# Interface mutations in a minibinder against a bacterial YhcH/YjgK/YiaL family protein

The target was a bacterial protein of the YhcH/YjgK/YiaL family.

Target sequence: MVIDYLENARKYHSLGENIEKAFRFLLDTDLNTLENGKHVLDGDRMFAIVQEYETKDPDQEKMESHKKYIDVQYVVSGEERMGHAFLQKQIPSRPYNPEDDYMLFDEAPDFFTVVKKGMFTIFFPEDLHMPCIQNGSSAHVKKIVFKIAV

Starting binder sequence: GKDEERISKEEEIDLKNMTQMEMQYILERRVEEWAKENGYELLSFGVKFKRRNGKWIAEYKFRIKRRQ

Here is the predicted structure of the unmutated complex.
């Protein structure tokens, strides 16, 4: 996984053209007025989902992974914890859903990290992740999740 | 446009065994299927997840247009 501030995004442009395009979109768009929901950026190869939610307890969430898409998650406002573990030999508790590109795992994350306003994470298919977790208490978050085809 | 409608709904949801992203896909798919069955095209869909009285509430908003 990657975690950093948006101002450091240039270090990661070489990971892919559409990863760089995600950072450009973040810099060129008025994120505060961007509507919740799906925004198509390049057909099925790249789209963004704008979400708003209150953060939750880690015992109310499962780790997830994706096969078709890389996640670039950017916190527009608020903060959350994101749990992580590497996908190795874990067996999904909910098998892969190809329509929605996800599977779920009952294992707990190996660690949590705090992701604040202005920070992003990158999750590859091998990155089990548990986003949306409260940091001490529940808080309101606005987040953009880019889905970038592998 | 003037043939577009904006609809807002609230619904109690269960996120115990489901991620917020998965719930967003489910709600969008339900709204899209409802729109098709009633002669509409779904133009946009967005959701906000909030807590109310210890329960999870999805507030979802969508725009539809009558099919030609």
């Amino acid at each position: 996984m990657v975690i950093d501030y948006l101002e450091n995004a240039r270090k990661y442009h070489s990971l892919g053209e559409n990863i760089e395009k995600a950072f450009r979109f973040l810099l060129d768009t008025d994120l505060n007025t961007l509507e919740n929901g799906k925004h198509v950026l390049d057909g099925d190869r790249m789209f963004a989902i704008v979400q708003e939610y209150e953060t939750k307890d880690p015992d109310q969430e499962k780790m997830e992974s994706h096969k078709k898409y890389i996640d670039v998650q950017y916190v527009v406002s608020g903060e959350e914890r994101m749990g992580h573990a590497f996908l190795q030999k874990q067996i999904p508790s909910r098998p892969y859903n190809p329509e929605d590109d996800y599977m779920l795992f009952d294992e707990a994350p190996d660690f949590f990290t705090v992701v604040k306003k202005g920070m992003f994470t990158i999750f590859f298919p091998e990155d089990l992740h548990m986003p949306c977790i409260q940091n001490g208490s529940s808080a309101h978050v606005k987040k953009i999740v880019f889905k970038i085809a592998v | 446009g003037k043939d577009e409608e904006r609809i807002s709904k609230e619904e109690e949801i269960d996120l115990k065994n489901m991620t917020q992203m998965e719930m967003q896909y489910i709600l969008e798919r339900r709204v899209e299927e409802w729109a098709k069955e009633n002669g509409y095209e779904l133009l946009s869909f967005g959701v906000k997840f909030k807590r109310r009285n210890g329960k999870w509430i999805a507030e979802y908003k969508f725009r539809i247009k009558r099919r030609q």

All structures were modelled, and the effects on binding are computed estimates that have not been tested experimentally.

## The second strand and the first helix

The first round introduced p.Phe45Ala into the binder's second strand, where phenylalanine had only grazed target Asn36, Gly37 and Lys38. The mutation was predicted to be damaging. No reliable pose emerged, and such faint original contacts did not explain the loss.

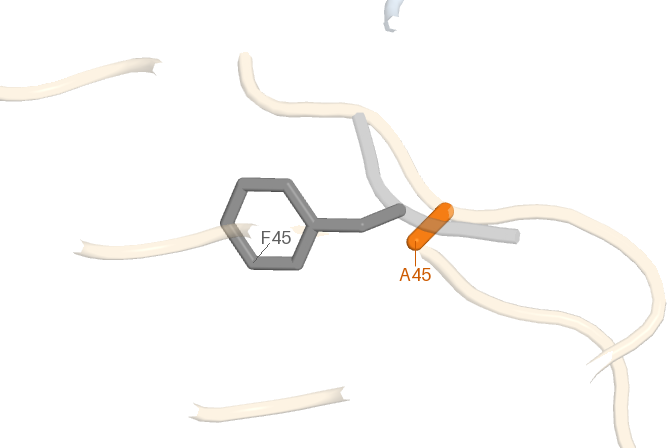
The p.Phe45Ala site, with the old side chain gray and the new one orange; target residues, blue in other close-ups, are too distant to be drawn. The close-ups each come from a single predicted structure, whose polar contacts are dashed; some don't hold up in repeat predictions, and the text doesn't count them.

Round 2 combined p.Phe45Asn with p.Gln24Ser, which replaced a first-helix glutamine hydrogen-bonded to target Gln51. The pair was predicted to be severely damaging, and the binder could not be placed with confidence. Serine may have been too short to reach Gln51, although neither mutation was tested alone.

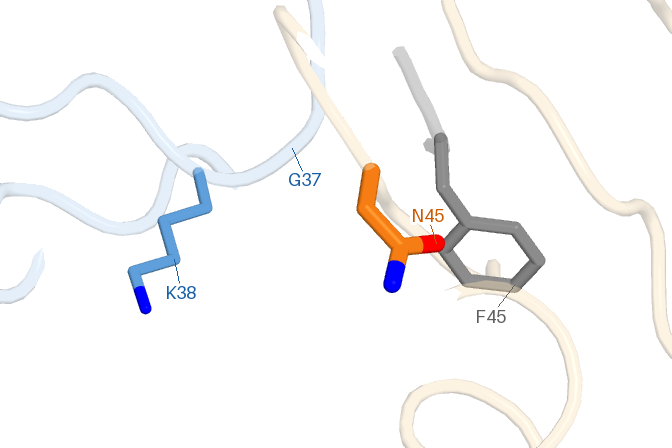
The p.Phe45Asn site beside target Gly37 and Lys38.

In round 3, p.Leu15Arg changed a loop residue lying loosely against target Lys56, Gln60 and Glu61. Alongside it, p.Glu22Phe replaced a helix glutamate that formed a salt bridge with target Arg94 and both packed against and hydrogen-bonded to Tyr102. Modelling indicated a damaging effect and left the pose uncertain. Phenylalanine can make neither polar interaction, which may have contributed.

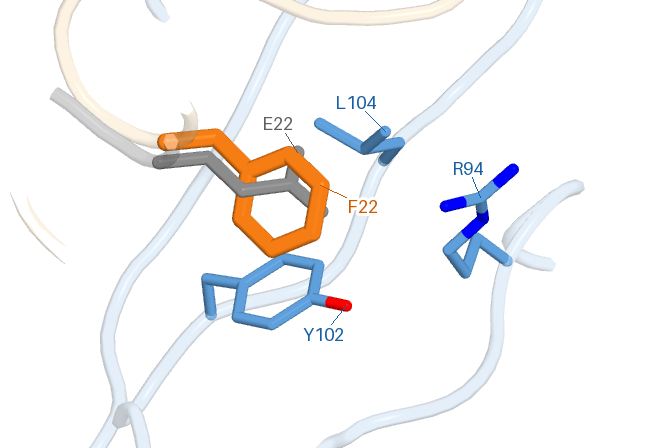
The p.Glu22Phe site with target Arg94, Tyr102 and Leu104.

Round 4 shortened the same glutamate through p.Glu22Asp and added p.Lys50Gly at a second-strand position in marginal contact with target Glu54. This combination was predicted to be damaging, with no dependable pose. Aspartate may have lacked the necessary reach, or glycine may have loosened the strand.

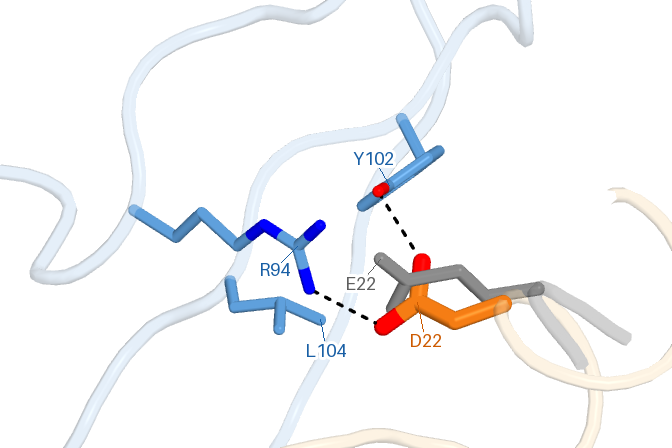
The p.Glu22Asp site with target Arg94, Tyr102 and Leu104.

## The loop before the helix and the second strand

Binder Asn17 made a backbone hydrogen bond with target Arg94. Round 5 paired p.Asn17Gln in this loop with p.Phe45Gln at the interface margin. The predicted effect was damaging. Without a trustworthy pose, the cost could not be traced to either site.

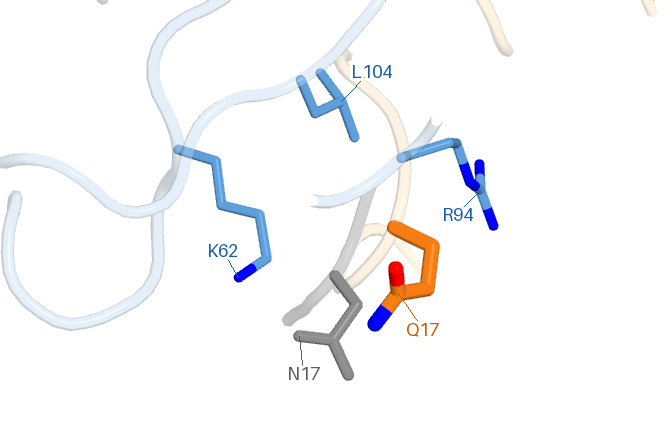
The p.Asn17Gln site near target Lys62, Arg94 and Leu104.

The same positions received p.Asn17Pro and p.Phe45Tyr in round 6. These too were predicted to be damaging, and the binding geometry remained unresolved. Proline may have constrained the loop unfavourably, so the result did not show whether tyrosine alone would be tolerated.

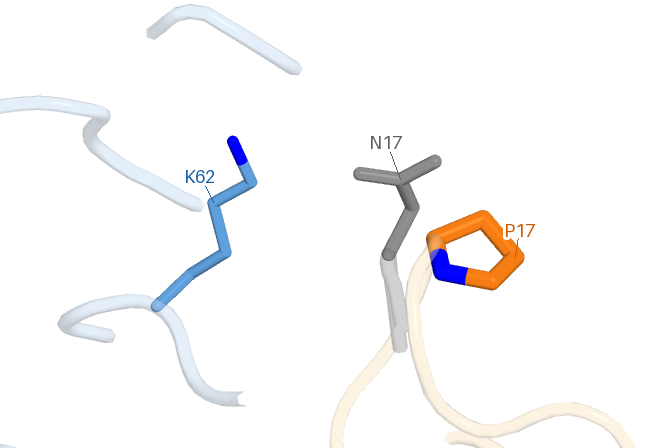
The p.Asn17Pro site near target Lys62, with the variant superimposed on the parent's pose.

Round 7 tested p.Gly46Ser, where the binder's second strand brushed target Asn36 and Gly37. Even this small addition was predicted to be damaging and gave no convincing pose. The position may need glycine's small size or its backbone freedom.

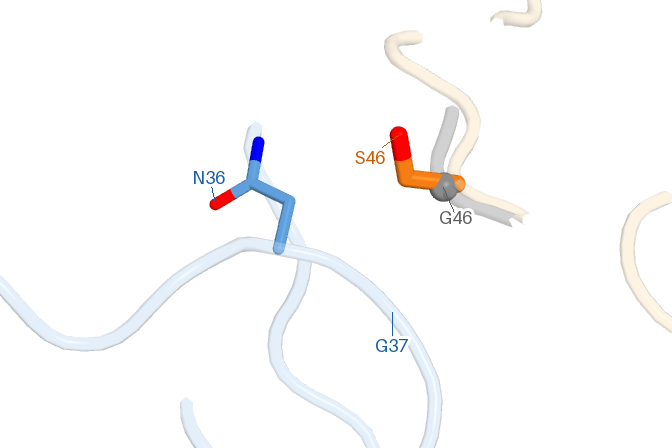
The p.Gly46Ser site beside target Asn36 and Gly37.

## The start of the helix and the adjoining strands

In round 8, p.Gln20Asn removed one methylene from a helix residue that had rested against target Tyr53. It was predicted to be strongly advantageous, and the variant replaced the starting design as the parent. Asn20 hydrogen-bonded to target Lys56, which also gained packing from binder Leu15 and a backbone hydrogen bond from binder Met18. The shorter amide probably let the adjacent loop settle around this lysine.

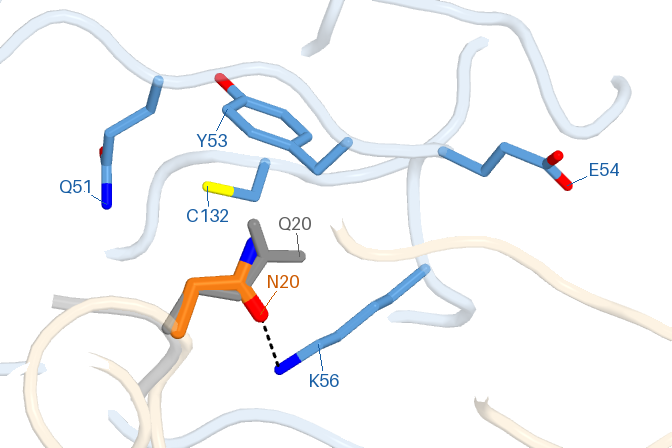
The p.Gln20Asn site among target Gln51, Tyr53, Glu54, Lys56 and Cys132.

Round 9 applied p.Met21Ser and p.Lys48Arg to that parent. The helix methionine had packed against target Ile49, while the second-strand lysine lay against target Glu52 and formed a salt bridge with it. The prediction was a severely damaging effect, with no reliable placement of the binder. Since arginine retains the charge, lost hydrophobic packing was a plausible cause, though it was not isolated.

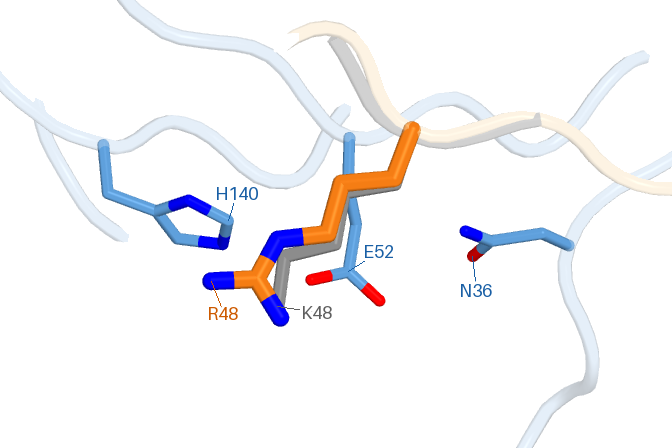
The p.Lys48Arg site with target Asn36, Glu52 and His140.

On the binder's third strand, Trp56 leaned on target Glu54 and Lys56. Its mutation in round 10, p.Trp56Leu, was predicted to be highly damaging. Leucine held no stable target contact, binder Leu15 and Met18 lost their interactions with target Lys56, and binder Arg51 no longer packed against target Glu54. The broad indole ring thus appeared to support a whole cluster of contacts.

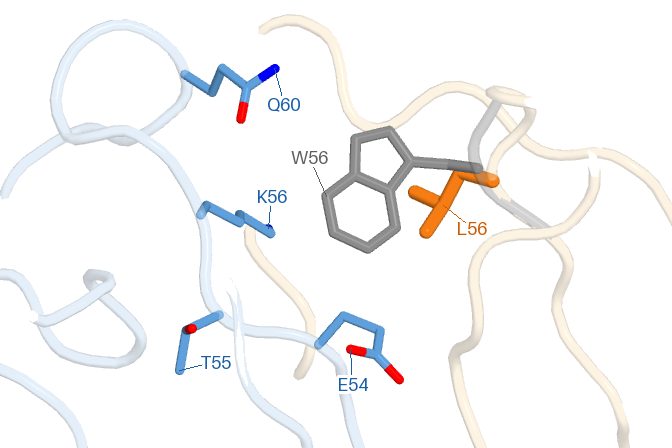
The p.Trp56Leu site with target Glu54, Thr55, Lys56 and Gln60.

Round 11 brought together p.Met18Val, at the loop residue whose backbone bonded to target Lys56, and p.Lys48Val, at the salt bridge to target Glu52. The pair was predicted to be advantageous and was carried forward. Val18 only skimmed target Lys56 and Glu61, Val48 kept the packing against Glu52 without the charge pairing, and binder Val47 lost a backbone hydrogen bond to target Asn36. These contacts did not explain the gain, although valine's preference for strands may have helped at position 48.

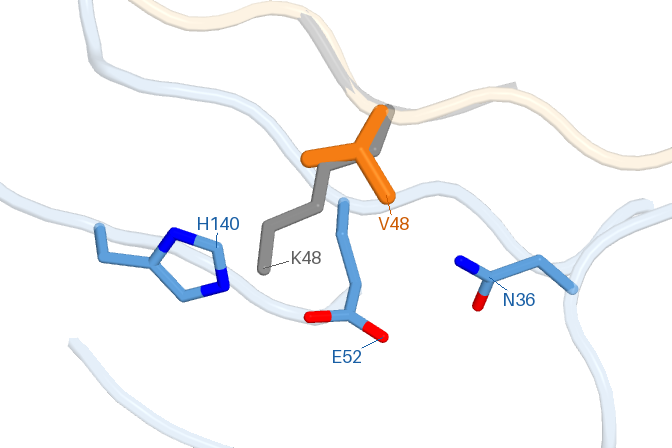
The p.Lys48Val site with target Asn36, Glu52 and His140.

Round 12 introduced p.Leu15Phe and p.Phe49Lys. Binder Leu15 had packed against target Lys56, while binder Phe49 lay against target Tyr53 and shared main-chain hydrogen bonds with Glu52 and Glu54. Predicted to be advantageous, this variant became the parent. Phe15 reached target Gln60 as well as Lys56, and Lys49 preserved both the strand pairing and the Tyr53 contact.

Nearby, binder Thr19 gained packing against target Lys62 and Leu104, binder Asn20 exchanged its bond to Lys56 for a backbone bond to target Glu61, and binder Met21 lost its packing against target Ile49 and Val145. The larger ring may have reseated the loop while lysine's aliphatic stem stood in for phenylalanine, but the two contributions could not be separated.

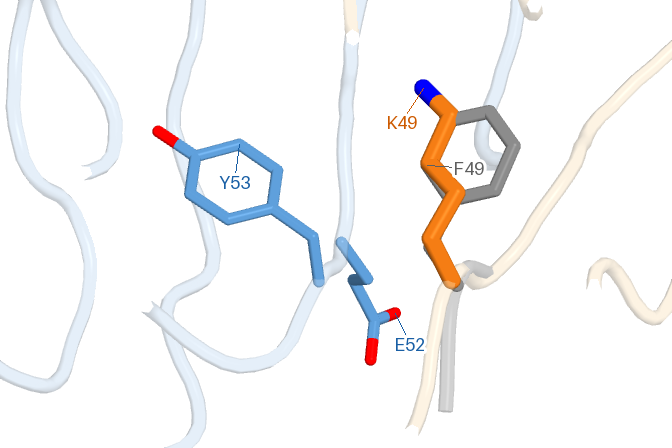
The p.Phe49Lys site beside target Glu52 and Tyr53.

## The face toward target Arg94, Tyr102 and Leu104

In round 13, p.Glu22Gln neutralised the binder's partner for target Arg94 and Tyr102, and p.Phe45Leu replaced the ring bordering target residues 36 to 38. Together they were predicted to be damaging. Gln22 still packed against Tyr102 but made neither the salt bridge nor the hydrogen bond, whereas Leu45 remained peripheral. Binder Thr19 also shifted from target Lys62 and Leu104 to Glu64. The missing charge was a likely contributor, though a cost at position 45 remained possible.

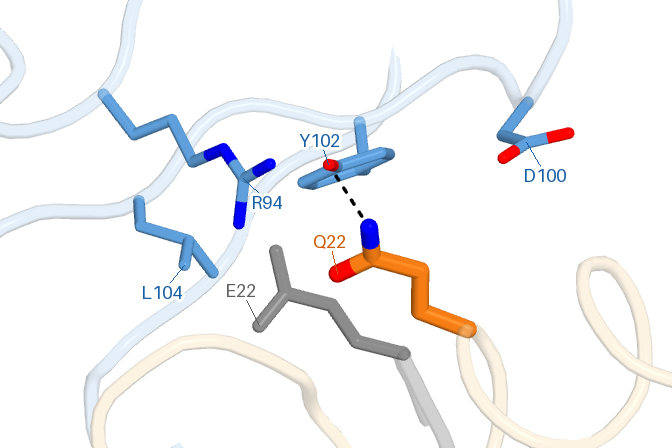
The p.Glu22Gln site with target Arg94, Asp100, Tyr102 and Leu104.

Round 14 combined p.Thr19Glu, at the loop residue nestled against target Lys62 and Leu104, with p.Gly46Tyr, close to target Asn36 and Gly37. A severely damaging effect was predicted, and no credible pose was obtained. Glutamate may have been repelled by target Glu61 and Glu64, and tyrosine may have crowded a position where even serine had been unfavourable.

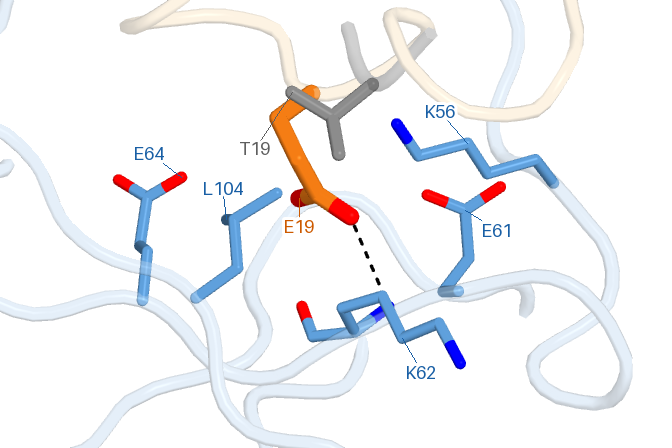
The p.Thr19Glu site among target Lys56, Glu61, Lys62, Glu64 and Leu104.

The mutations of round 15, p.Asn17Tyr and p.Val47Leu, altered residues in only light contact with the target, the first with Arg94 and the second with Asn36 and Glu52. They were predicted to be strongly damaging. Tyr17 packed against target Lys62 and made a backbone hydrogen bond to Arg94, while Leu47 stayed marginal. Binder Thr19 lost its packing, and binder Asn20 and Met21 reverted to earlier contacts. Tyrosine may have displaced Thr19 from Lys62, making new contacts at the expense of the loop's overall fit.

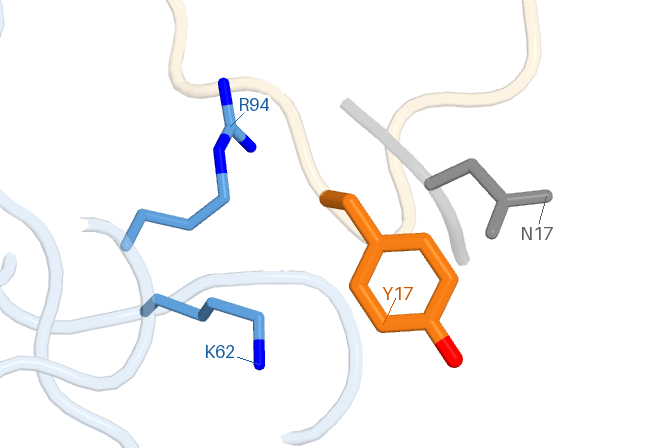
The p.Asn17Tyr site near target Lys62 and Arg94.

Round 16 joined p.Glu22Ile, at the salt bridge to target Arg94, with p.Trp56His, at the ring covering target Glu54 and Lys56. The computed outcome was severely damaging. Ile22 packed against target Tyr102 and Leu104 without polar bonds, and His56 traded the tryptophan's packing for a hydrogen bond to target Gln60. Binder Thr19 and Asn20 again changed partners. The new hydrogen bonds apparently could not compensate for disturbing two anchoring residues.

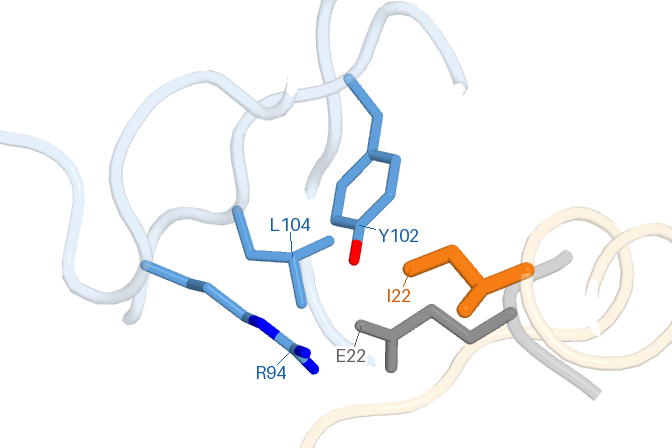
The p.Glu22Ile site with target Arg94, Tyr102 and Leu104.

In round 17, p.Glu22Tyr alone replaced the glutamate that engaged target Arg94 and Tyr102. It was predicted to be damaging. Tyrosine packed against target Asp100 and Tyr102 and kept a hydrogen bond to the latter, but the salt bridge disappeared and binder Thr19 moved to target Glu64. This suggested that packing and hydrogen bonding could not replace the negative charge.

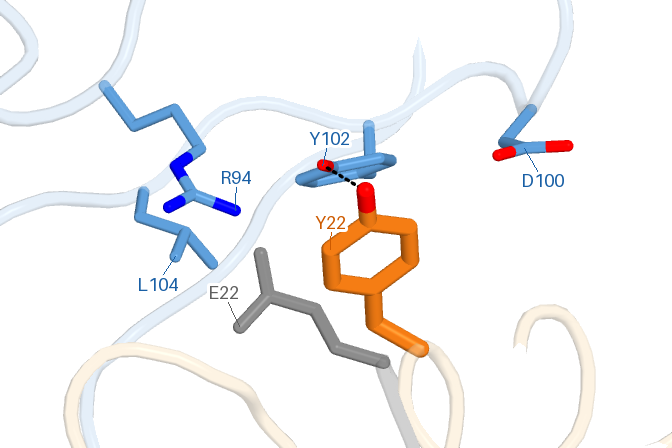
The p.Glu22Tyr site with target Arg94, Asp100, Tyr102 and Leu104.

## The interface as a whole

The best design came from round 12 and carried p.Leu15Phe, p.Met18Val, p.Gln20Asn, p.Lys48Val and p.Phe49Lys. Relative to the start, this set was predicted to be strongly advantageous, and its interface was modelled with confidence.

Final binder sequence: GKDEERISKEEEIDFKNVTNMEMQYILERRVEEWAKENGYELLSFGVVKKRRNGKWIAEYKFRIKRRQ

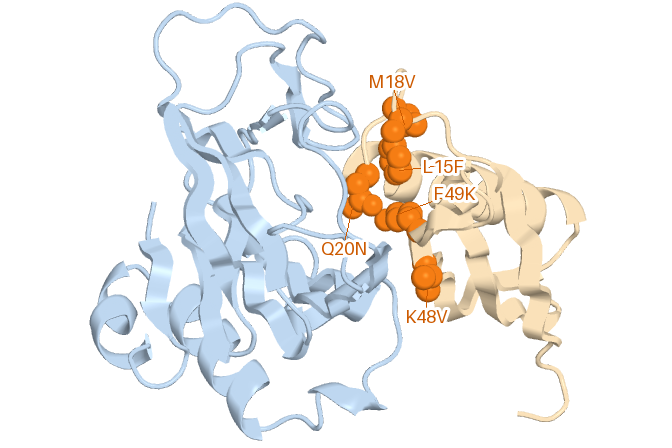
The final complex, with the target pale blue, the binder pale orange and the side chains that differ from the start as orange spheres.

The predictions favoured a binder strand paired through its backbone with target Glu52 and Glu54. Lysine sufficed at binder position 49 to pack against target Tyr53, and valine served at 48 without a salt bridge. Around target Lys56, they favoured a large aromatic residue at binder position 56, the short amide Asn20 and, as part of a double mutation, Phe15. Binder Glu22 offered the preferred charge and reach for target Arg94 and Tyr102, with the small Thr19 fitted against target Lys62 and Leu104. Binder Tyr25 packed against target Ile49 and Asp100, and binder Arg29 formed salt bridges with Glu99 and Asp100, although neither position was varied.

The predictions argued against replacing binder Glu22, shrinking Trp56, removing the Phe45 ring or adding a side chain at Gly46. Less certainly, because the mutations came in pairs, they also disfavoured an acid at binder position 19, serine at 21 or 24, and a larger or more rigid residue at 17.